The starting design is a 115-residue nanobody that sits against a DUF1398 domain-containing protein from Streptococcus, touching it with all three CDR loops.

Target: MFTLENINRGHEQFTGPDFPKLIAYFKELGMVENRVNIQSGLVTYRSTTGQLLEKTGYQVTGLVADKVNRDQFLASLRHHQAGQTDFPTFCQETAEAGIYQWVIDLEAMTCSYVDKTGEPVFVEIIPSVDK

Starting nanobody: QLQLVESGGGLVQAGGSMRLSCAASRNVRGASMGWHRQAPGKQRELVAKILKTRITYADSVKGRFTISRDNTKNTVYLQMNSLKVEDTAVYYCAATPRYDPLEYWGQGTQVTVSS

Predicted structure:
Amino acid sequence: MFTLENINRGHEQFTGPDFPKLIAYFKELGMVENRVNIQSGLVTYRSTTGQLLEKTGYQVTGLVADKVNRDQFLASLRHHQAGQTDFPTFCQETAEAGIYQWVIDLEAMTCSYVDKTGEPVFVEIIPSVDK
Amino acid sequence: QLQLVESGGGLVQAGGSMRLSCAASRNVRGASMGWHRQAPGKQRELVAKILKTRITYADSVKGRFTISRDNTKNTVYLQMNSLKVEDTAVYYCAATPRYDPLEYWGQGTQVTVSS
């Protein structure tokens, strides 16, 4: 069932290198989208039936940078995917690089990183664990 | 569910040493683990955290406290040396996963430093 309780269970079960498994689990719950607002800490989850769930996550200190530094962001992303940073550290580094929000599209299996103006800076493909 | 259990707190004289332990109920690979503290009437503050080989300390404890981690026991440790009365607080263990916007907390252990 698409509930915050079940979403939080997924986060508790898949706590590190298991990101593709976490996304597969969310998809089985009927999730189609997960958004993380870097500046505010707002985290949203949307279902196939249009249900919206929200929670407060990590809020960065200061403001998201006005200028995008794509190379600095990509280096931070690479470090994060290699397990070198936790969620708060990654949020701080992405904010410093000018990333305002990221959006996981579970139908497209992509994660889009967006600046303050709404422009995509980078889109990555999320690997499937079952295909 | 992930549970964190602290142990090792208690009463110690100023200048003394104490070691805190925090055991996780399951493998928390890829998460940072650490310690926060809250003195009466104050906000909870980061003391130390460790992710792989990266270690962060609060300025107030640098050179006196050492964090370490044993992944085979799912346990993080805080060695506290040269304790001061100002170190008196409830110490909380925390785990911060890579992809979870939430932090996970233990119930806390009291450390009291007497003059």
């Amino acid at each position: 069932m698409f509930t915050l309780e079940n979403i939080n269970r997924g986060h508790e079960q898949f706590t590190g290198p298991d990101f593709p498994k976490l996304i597969a689990y969310f998809k089985e719950l009927g999730m189609v989208e997960n958004r993380v607002n870097i500046q505010s800490g707002l985290v949203t989850y949307r279902s196939t039936t249009g249900q919206l769930l929200e929670k407060t996550g990590y809020q960065v200190t200061g403001l998201v940078a006005d200028k995008v530094n794509r190379d600095q962001f990509l280096a931070s992303l690479r470090h994060h995917q290699a397990g070198q940073t936790d969620f708060p550290t990654f949020c701080q580094e992405t904010a410093e690089a000018g990333i305002y929000q990221w959006v996981i599209d579970l139908e497209a299996m992509t994660c889009s990183y967006v600046d303050k103006t709404g422009e995509p800076v980078f889109v990555e493909i999320i690997p499937s664990v079952d295909k | 569910q992930l549970q964190l259990v602290e142990s090792g707190g208690g009463l110690v004289q100023a200048g003394g040493s104490m070691r805190l332990s925090c055991a996780a109920s399951r493998n928390v690979r890829g998460a940072s683990m650490g310690w926060h503290r809250q003195a009466p009437g104050k906000q909870r503050e980061l003391v130390a955290k460790i992710l792989k080989t990266r270690i962060t300390y609060a300025d107030s404890v640098k050179g006196r406290f050492t964090i370490s981690r044993d992944n085979t026991k799912n346990t993080v440790y805080l060695q506290m040396n040269s304790l001061k009365v100002e170190d008196t607080a409830v110490y909380y263990c925390a785990a911060t996963p890579r992809y979870d916007p939430l932090e996970y907390w233990g119930q806390g252990t009291q450390v009291t430093v007497s003059s």

Numbering is sequential along each chain. The binder's Ser32 (CDR1) and Lys49 (CDR2) hold target Asp86 through a hydrogen bond and a salt bridge, while CDR3 spreads across target residues including His11, Phe19, His80 and Phe87. All structures and binding effects here come from computation rather than measurement. Each step mutates the current lead, the best design so far.

Q: CDR3's Tyr99 rests on target Gly16, Phe19 and His80, and its backbone hydrogen-bonds to His11. What does Y99T do to predicted binding?

A: Decline. The variant cannot be placed reliably. Threonine is probably too small to replace the ring.

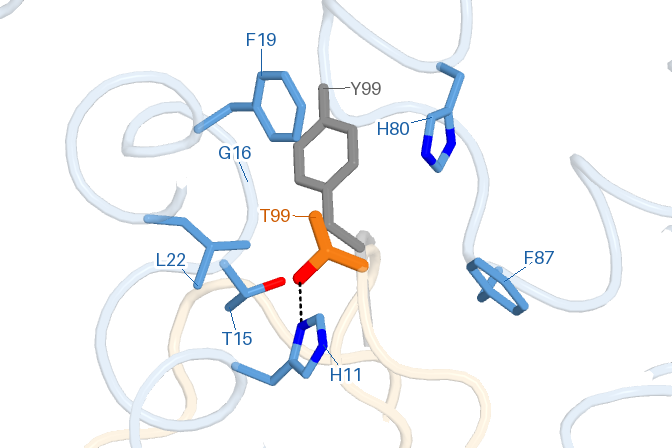
Y99T near target His11, Phe19 and His80, with the old side chain gray, the new one orange and target residues blue. Dashes in these pictures mark polar contacts in a single prediction; the text counts only contacts that most of the models share.

Q: CDR3's Pro101 nestles among target His11, Val43, Lys55 and Phe87. Is P101L expected to make a weaker binder?

A: Yes, weaker in the prediction. Its pose is uncertain, but proline's compact, rigid ring may shape the loop for this spot.

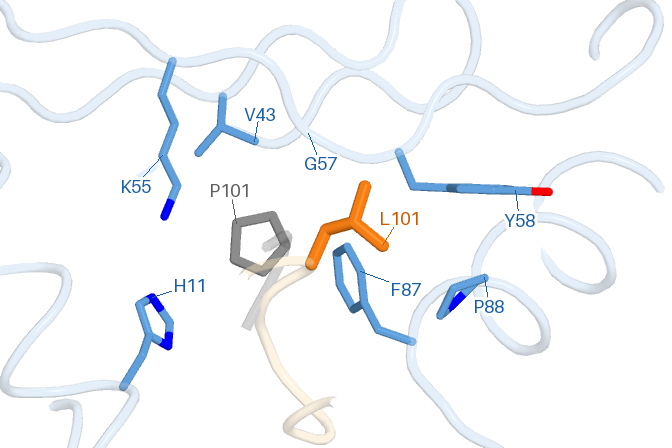
P101L among target His11, Val43, Lys55 and Phe87.

Q: CDR3's Thr96 lies against target Asp86 and Pro88. Would T96W lose grip?

A: No, its modelled grip tightens, and it becomes the current lead. Tryptophan touches the same residues, probably covering them more fully. Binder Tyr99 loses its backbone hydrogen bond to target His11.

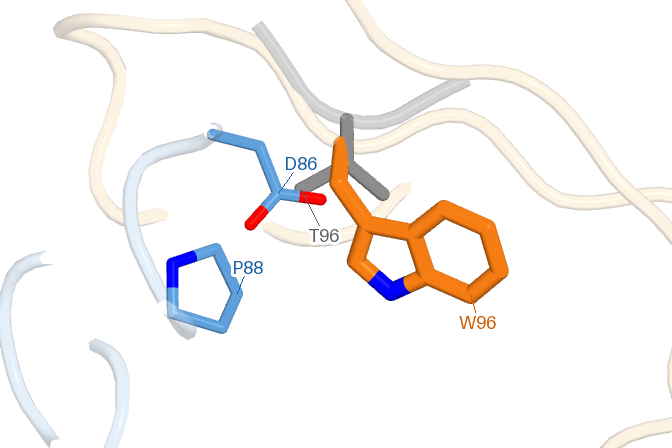
T96W beside target Asp86 and Pro88.

Q: CDR3's Asp100 leans on target His11. How would you sum up D100N?

A: A steep decline in predicted binding, with no dependable pose. Asparagine is similar in size but neutral, which suggests the negative charge matters.

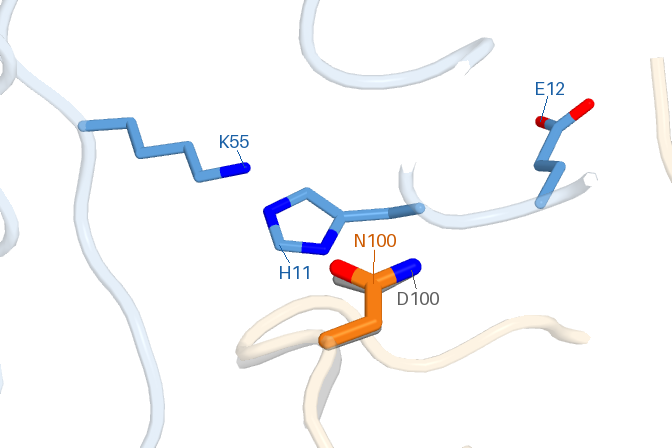
D100N near target His11, Glu12 and Lys55.

Q: CDR1's Gly30 only grazes target Gly16. Might G30Y weaken binding?

A: No, it is predicted to be far stronger, and the mutation is kept. Tyrosine lies along the target's Thr15, Gly16 and Pro17, plausibly covering a loop surface that glycine leaves bare. Binder Arg26 also meets target Glu12, while binder Arg29 gives up a backbone hydrogen bond to target Thr15 and a salt bridge to Asp18.

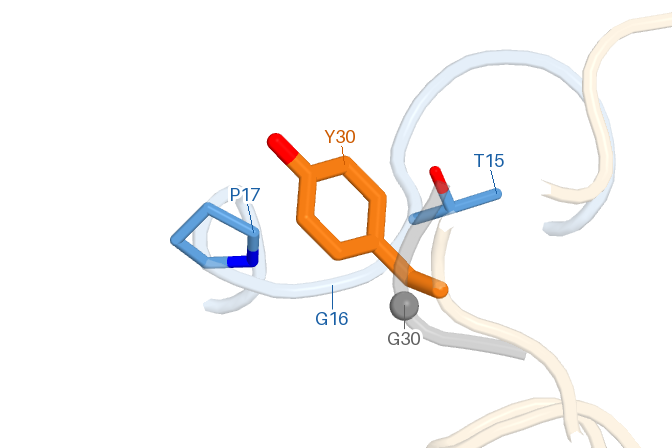
G30Y beside target Thr15, Gly16 and Pro17.

Q: CDR3's Glu103 just brushes target Tyr58 and Pro88. Would E103L loosen the nanobody's hold?

A: Yes, the computed hold loosens greatly, and no clear pose emerges. Glutamate's faint contacts do not explain so large a loss.

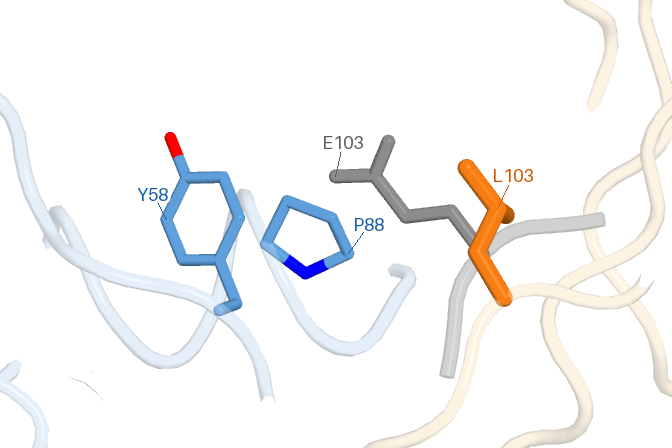
E103L near target Tyr58 and Pro88.

Q: CDR3's Arg98 now touches target Gly16 and Gly83, and its backbone hydrogen-bonds to His80. What is the predicted effect of R98Q?

A: Improvement. The mutation joins the current lead. Glutamine keeps that bond and adds one to the backbone of target His80, so a shorter, neutral polar side chain may fit better here.

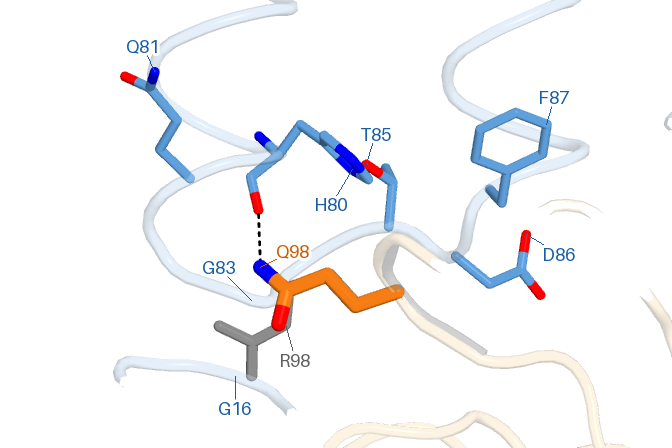
R98Q near target Gly16, His80 and Gly83.

Q: In the current lead, Tyr99 still rests on target Gly16, Phe19 and His80. Does Y99T make a weaker binder in this setting?

A: Yes, much weaker, as modelled. Threonine hydrogen-bonds to target His11, bonds through its backbone to Thr15, and touches Thr15 and Leu22. These contacts apparently cannot replace aromatic packing against Phe19 and His80.

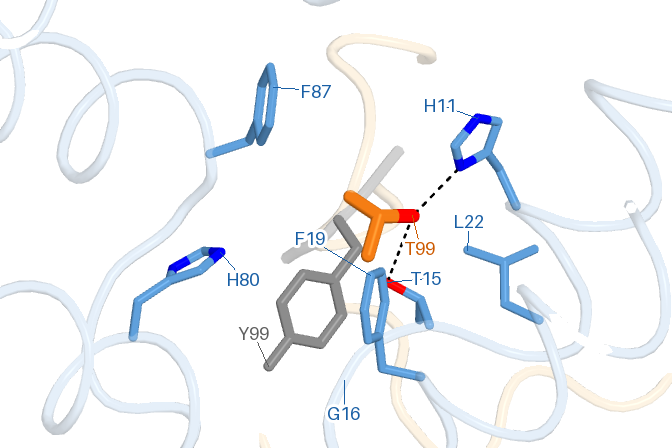
Y99T among target His11, Thr15, Phe19, Leu22 and His80.

Q: The binder's Tyr30 covers target Thr15, Gly16 and Pro17. If Y30G were made, would grip be lost?

A: Yes, predicted grip falls sharply. Glycine again scarcely reaches target Gly16, supporting the idea that the ring's packing supplies the benefit.

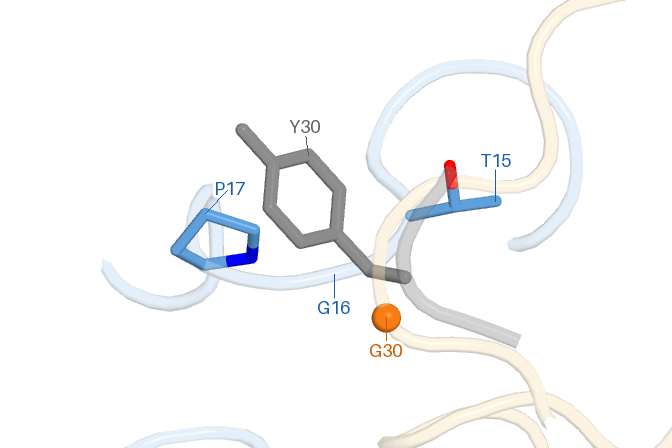
Y30G beside target Thr15, Gly16 and Pro17.

Q: CDR3's Tyr104 now makes only glancing contact with target Glu12. Briefly, what follows from Y104N?

A: A large decline in computed binding. Asparagine finds no lasting contact. Binder Leu2 loses its backbone hydrogen bond to target Glu12, and binder Pro101 leaves target His11, although binder Asp100 gains a salt bridge to target Lys55. These scattered shifts suggest that the tyrosine helps position the loop.

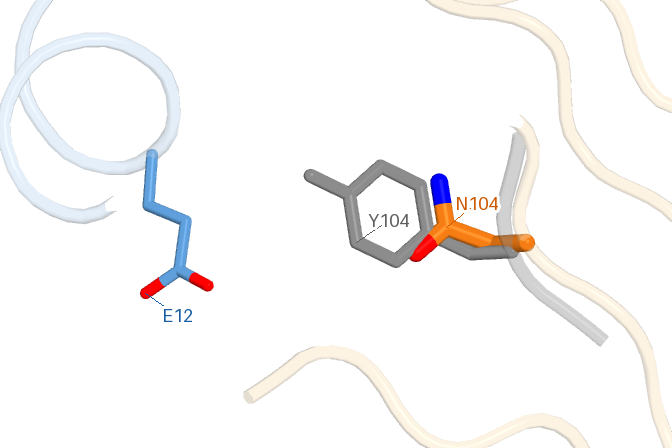
Y104N near target Glu12.

Q: The binder's Asp100 remains against target His11. Could you tell me whether D100L weakens binding?

A: It does, by a wide predicted margin, and the pose is unresolved. Like asparagine, leucine removes the charge, which may be the shared problem.

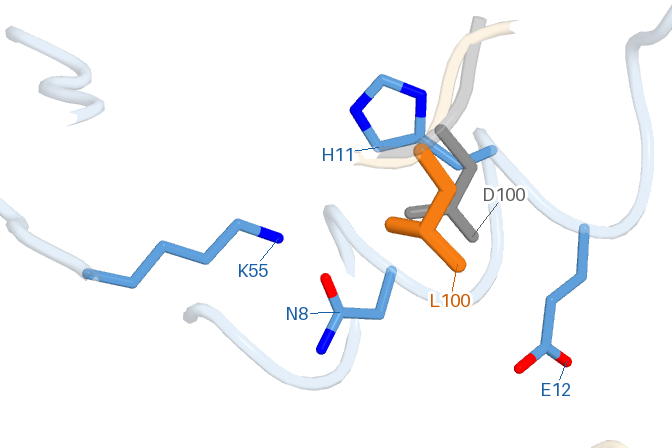
D100L near target Asn8, His11, Glu12 and Lys55.

Q: The binder's Pro101 still sits among target His11, Val43, Lys55 and Phe87. Would P101F slacken its grip?

A: Yes, the modelled grip slackens greatly. Phenylalanine keeps target Phe87 but otherwise meets Gly57, Tyr58 and Pro88. Binder Ser32 and Trp96 lose target Asp86, while binder Leu51, Gln98 and Tyr99 gain contacts with target Asp86, Gly16 and Thr15, respectively. The bulkier residue seems to shift the interface, and leucine may suffer similarly.

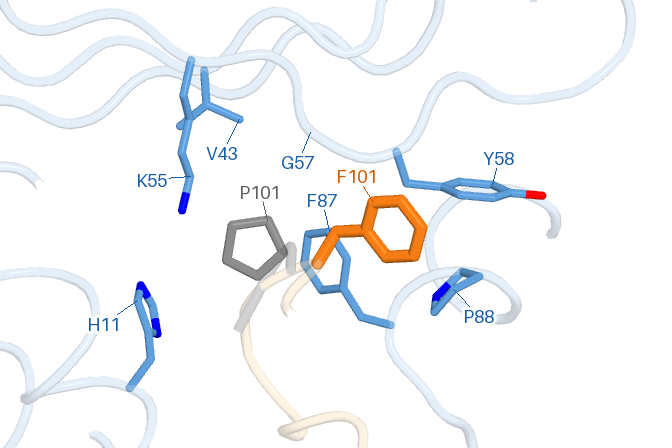
P101F among target His11, Val43, Tyr58, Phe87 and Pro88.

Q: The binder's Gln98 hydrogen-bonds with target His80. What is the short verdict on Q98E?

A: Decline, and a large one, in predicted binding. Glutamate leaves target His80 and bonds to the backbone of Gly16. A likely reason is that its charged side chain, unlike glutamine's or arginine's, cannot donate a hydrogen bond to a backbone carbonyl.

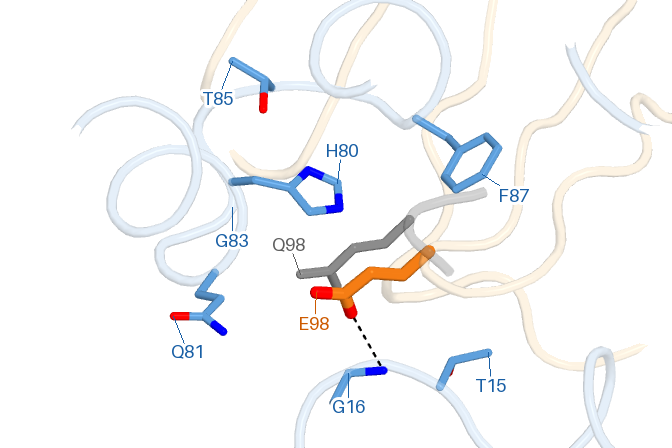
Q98E near target Gly16 and His80.

Q: Returning to binder Asp100 and its contact with target His11, does D100Y give a weaker binder?

A: Yes, it is expected to be far weaker, and its placement is uncertain. An aromatic ring is evidently no substitute either, consistent with a need for a small, acidic residue.

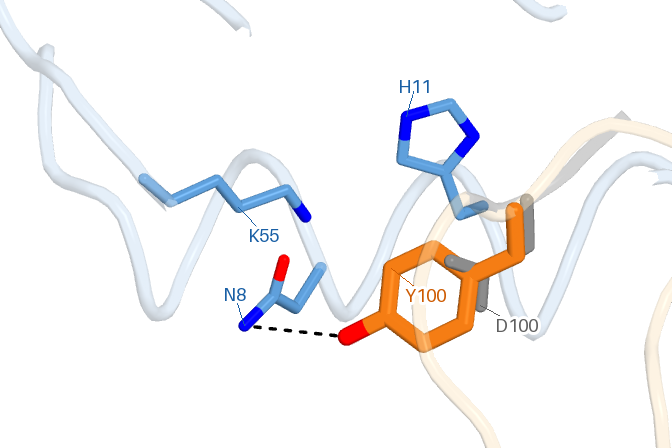
D100Y near target Asn8, His11 and Lys55.

Q: The binder's Trp96 presses against target Asp86 and Pro88. Would W96Q lose hold of the target?

A: Its predicted hold becomes much looser. Glutamine touches the same residues, as threonine does, so the partners alone do not explain the difference. Tryptophan's broad, rigid face is the likely advantage.

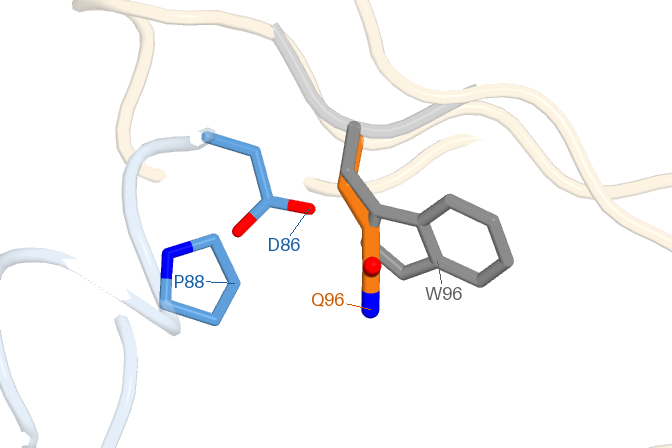
W96Q beside target Asp86 and Pro88.

The best design in the series is G30Y+T96W+R98Q, which has a confidently modelled interface and is predicted to bind far better than the start.

Its sequence: QLQLVESGGGLVQAGGSMRLSCAASRNVRYASMGWHRQAPGKQRELVAKILKTRITYADSVKGRFTISRDNTKNTVYLQMNSLKVEDTAVYYCAAWPQYDPLEYWGQGTQVTVSS

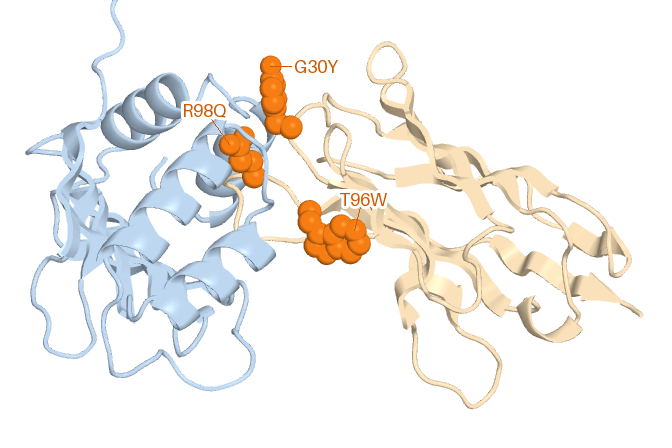
The final complex, with the target pale blue, the binder pale orange and the side chains of G30Y+T96W+R98Q as orange spheres.

Against this target, the predictions favor broad aromatic side chains on the binder: Tyr30 along the target's Thr15 to Pro17 loop, Trp96 against target Asp86 and Pro88, and Tyr99 against target Phe19 and His80. They also favor neutral glutamine at binder position 98 to bond with the target backbone, aspartate at 100 and compact proline at 101. Binder Ser32 and Lys49 supply polar partners for target Asp86, though no step tests them.

The predictions disfavor shrinking those aromatics, placing an acid at 98, removing the charge at 100 or enlarging 101. They also favor keeping binder Glu103 and Tyr104, since a residue that hardly contacts the target can still be costly to replace.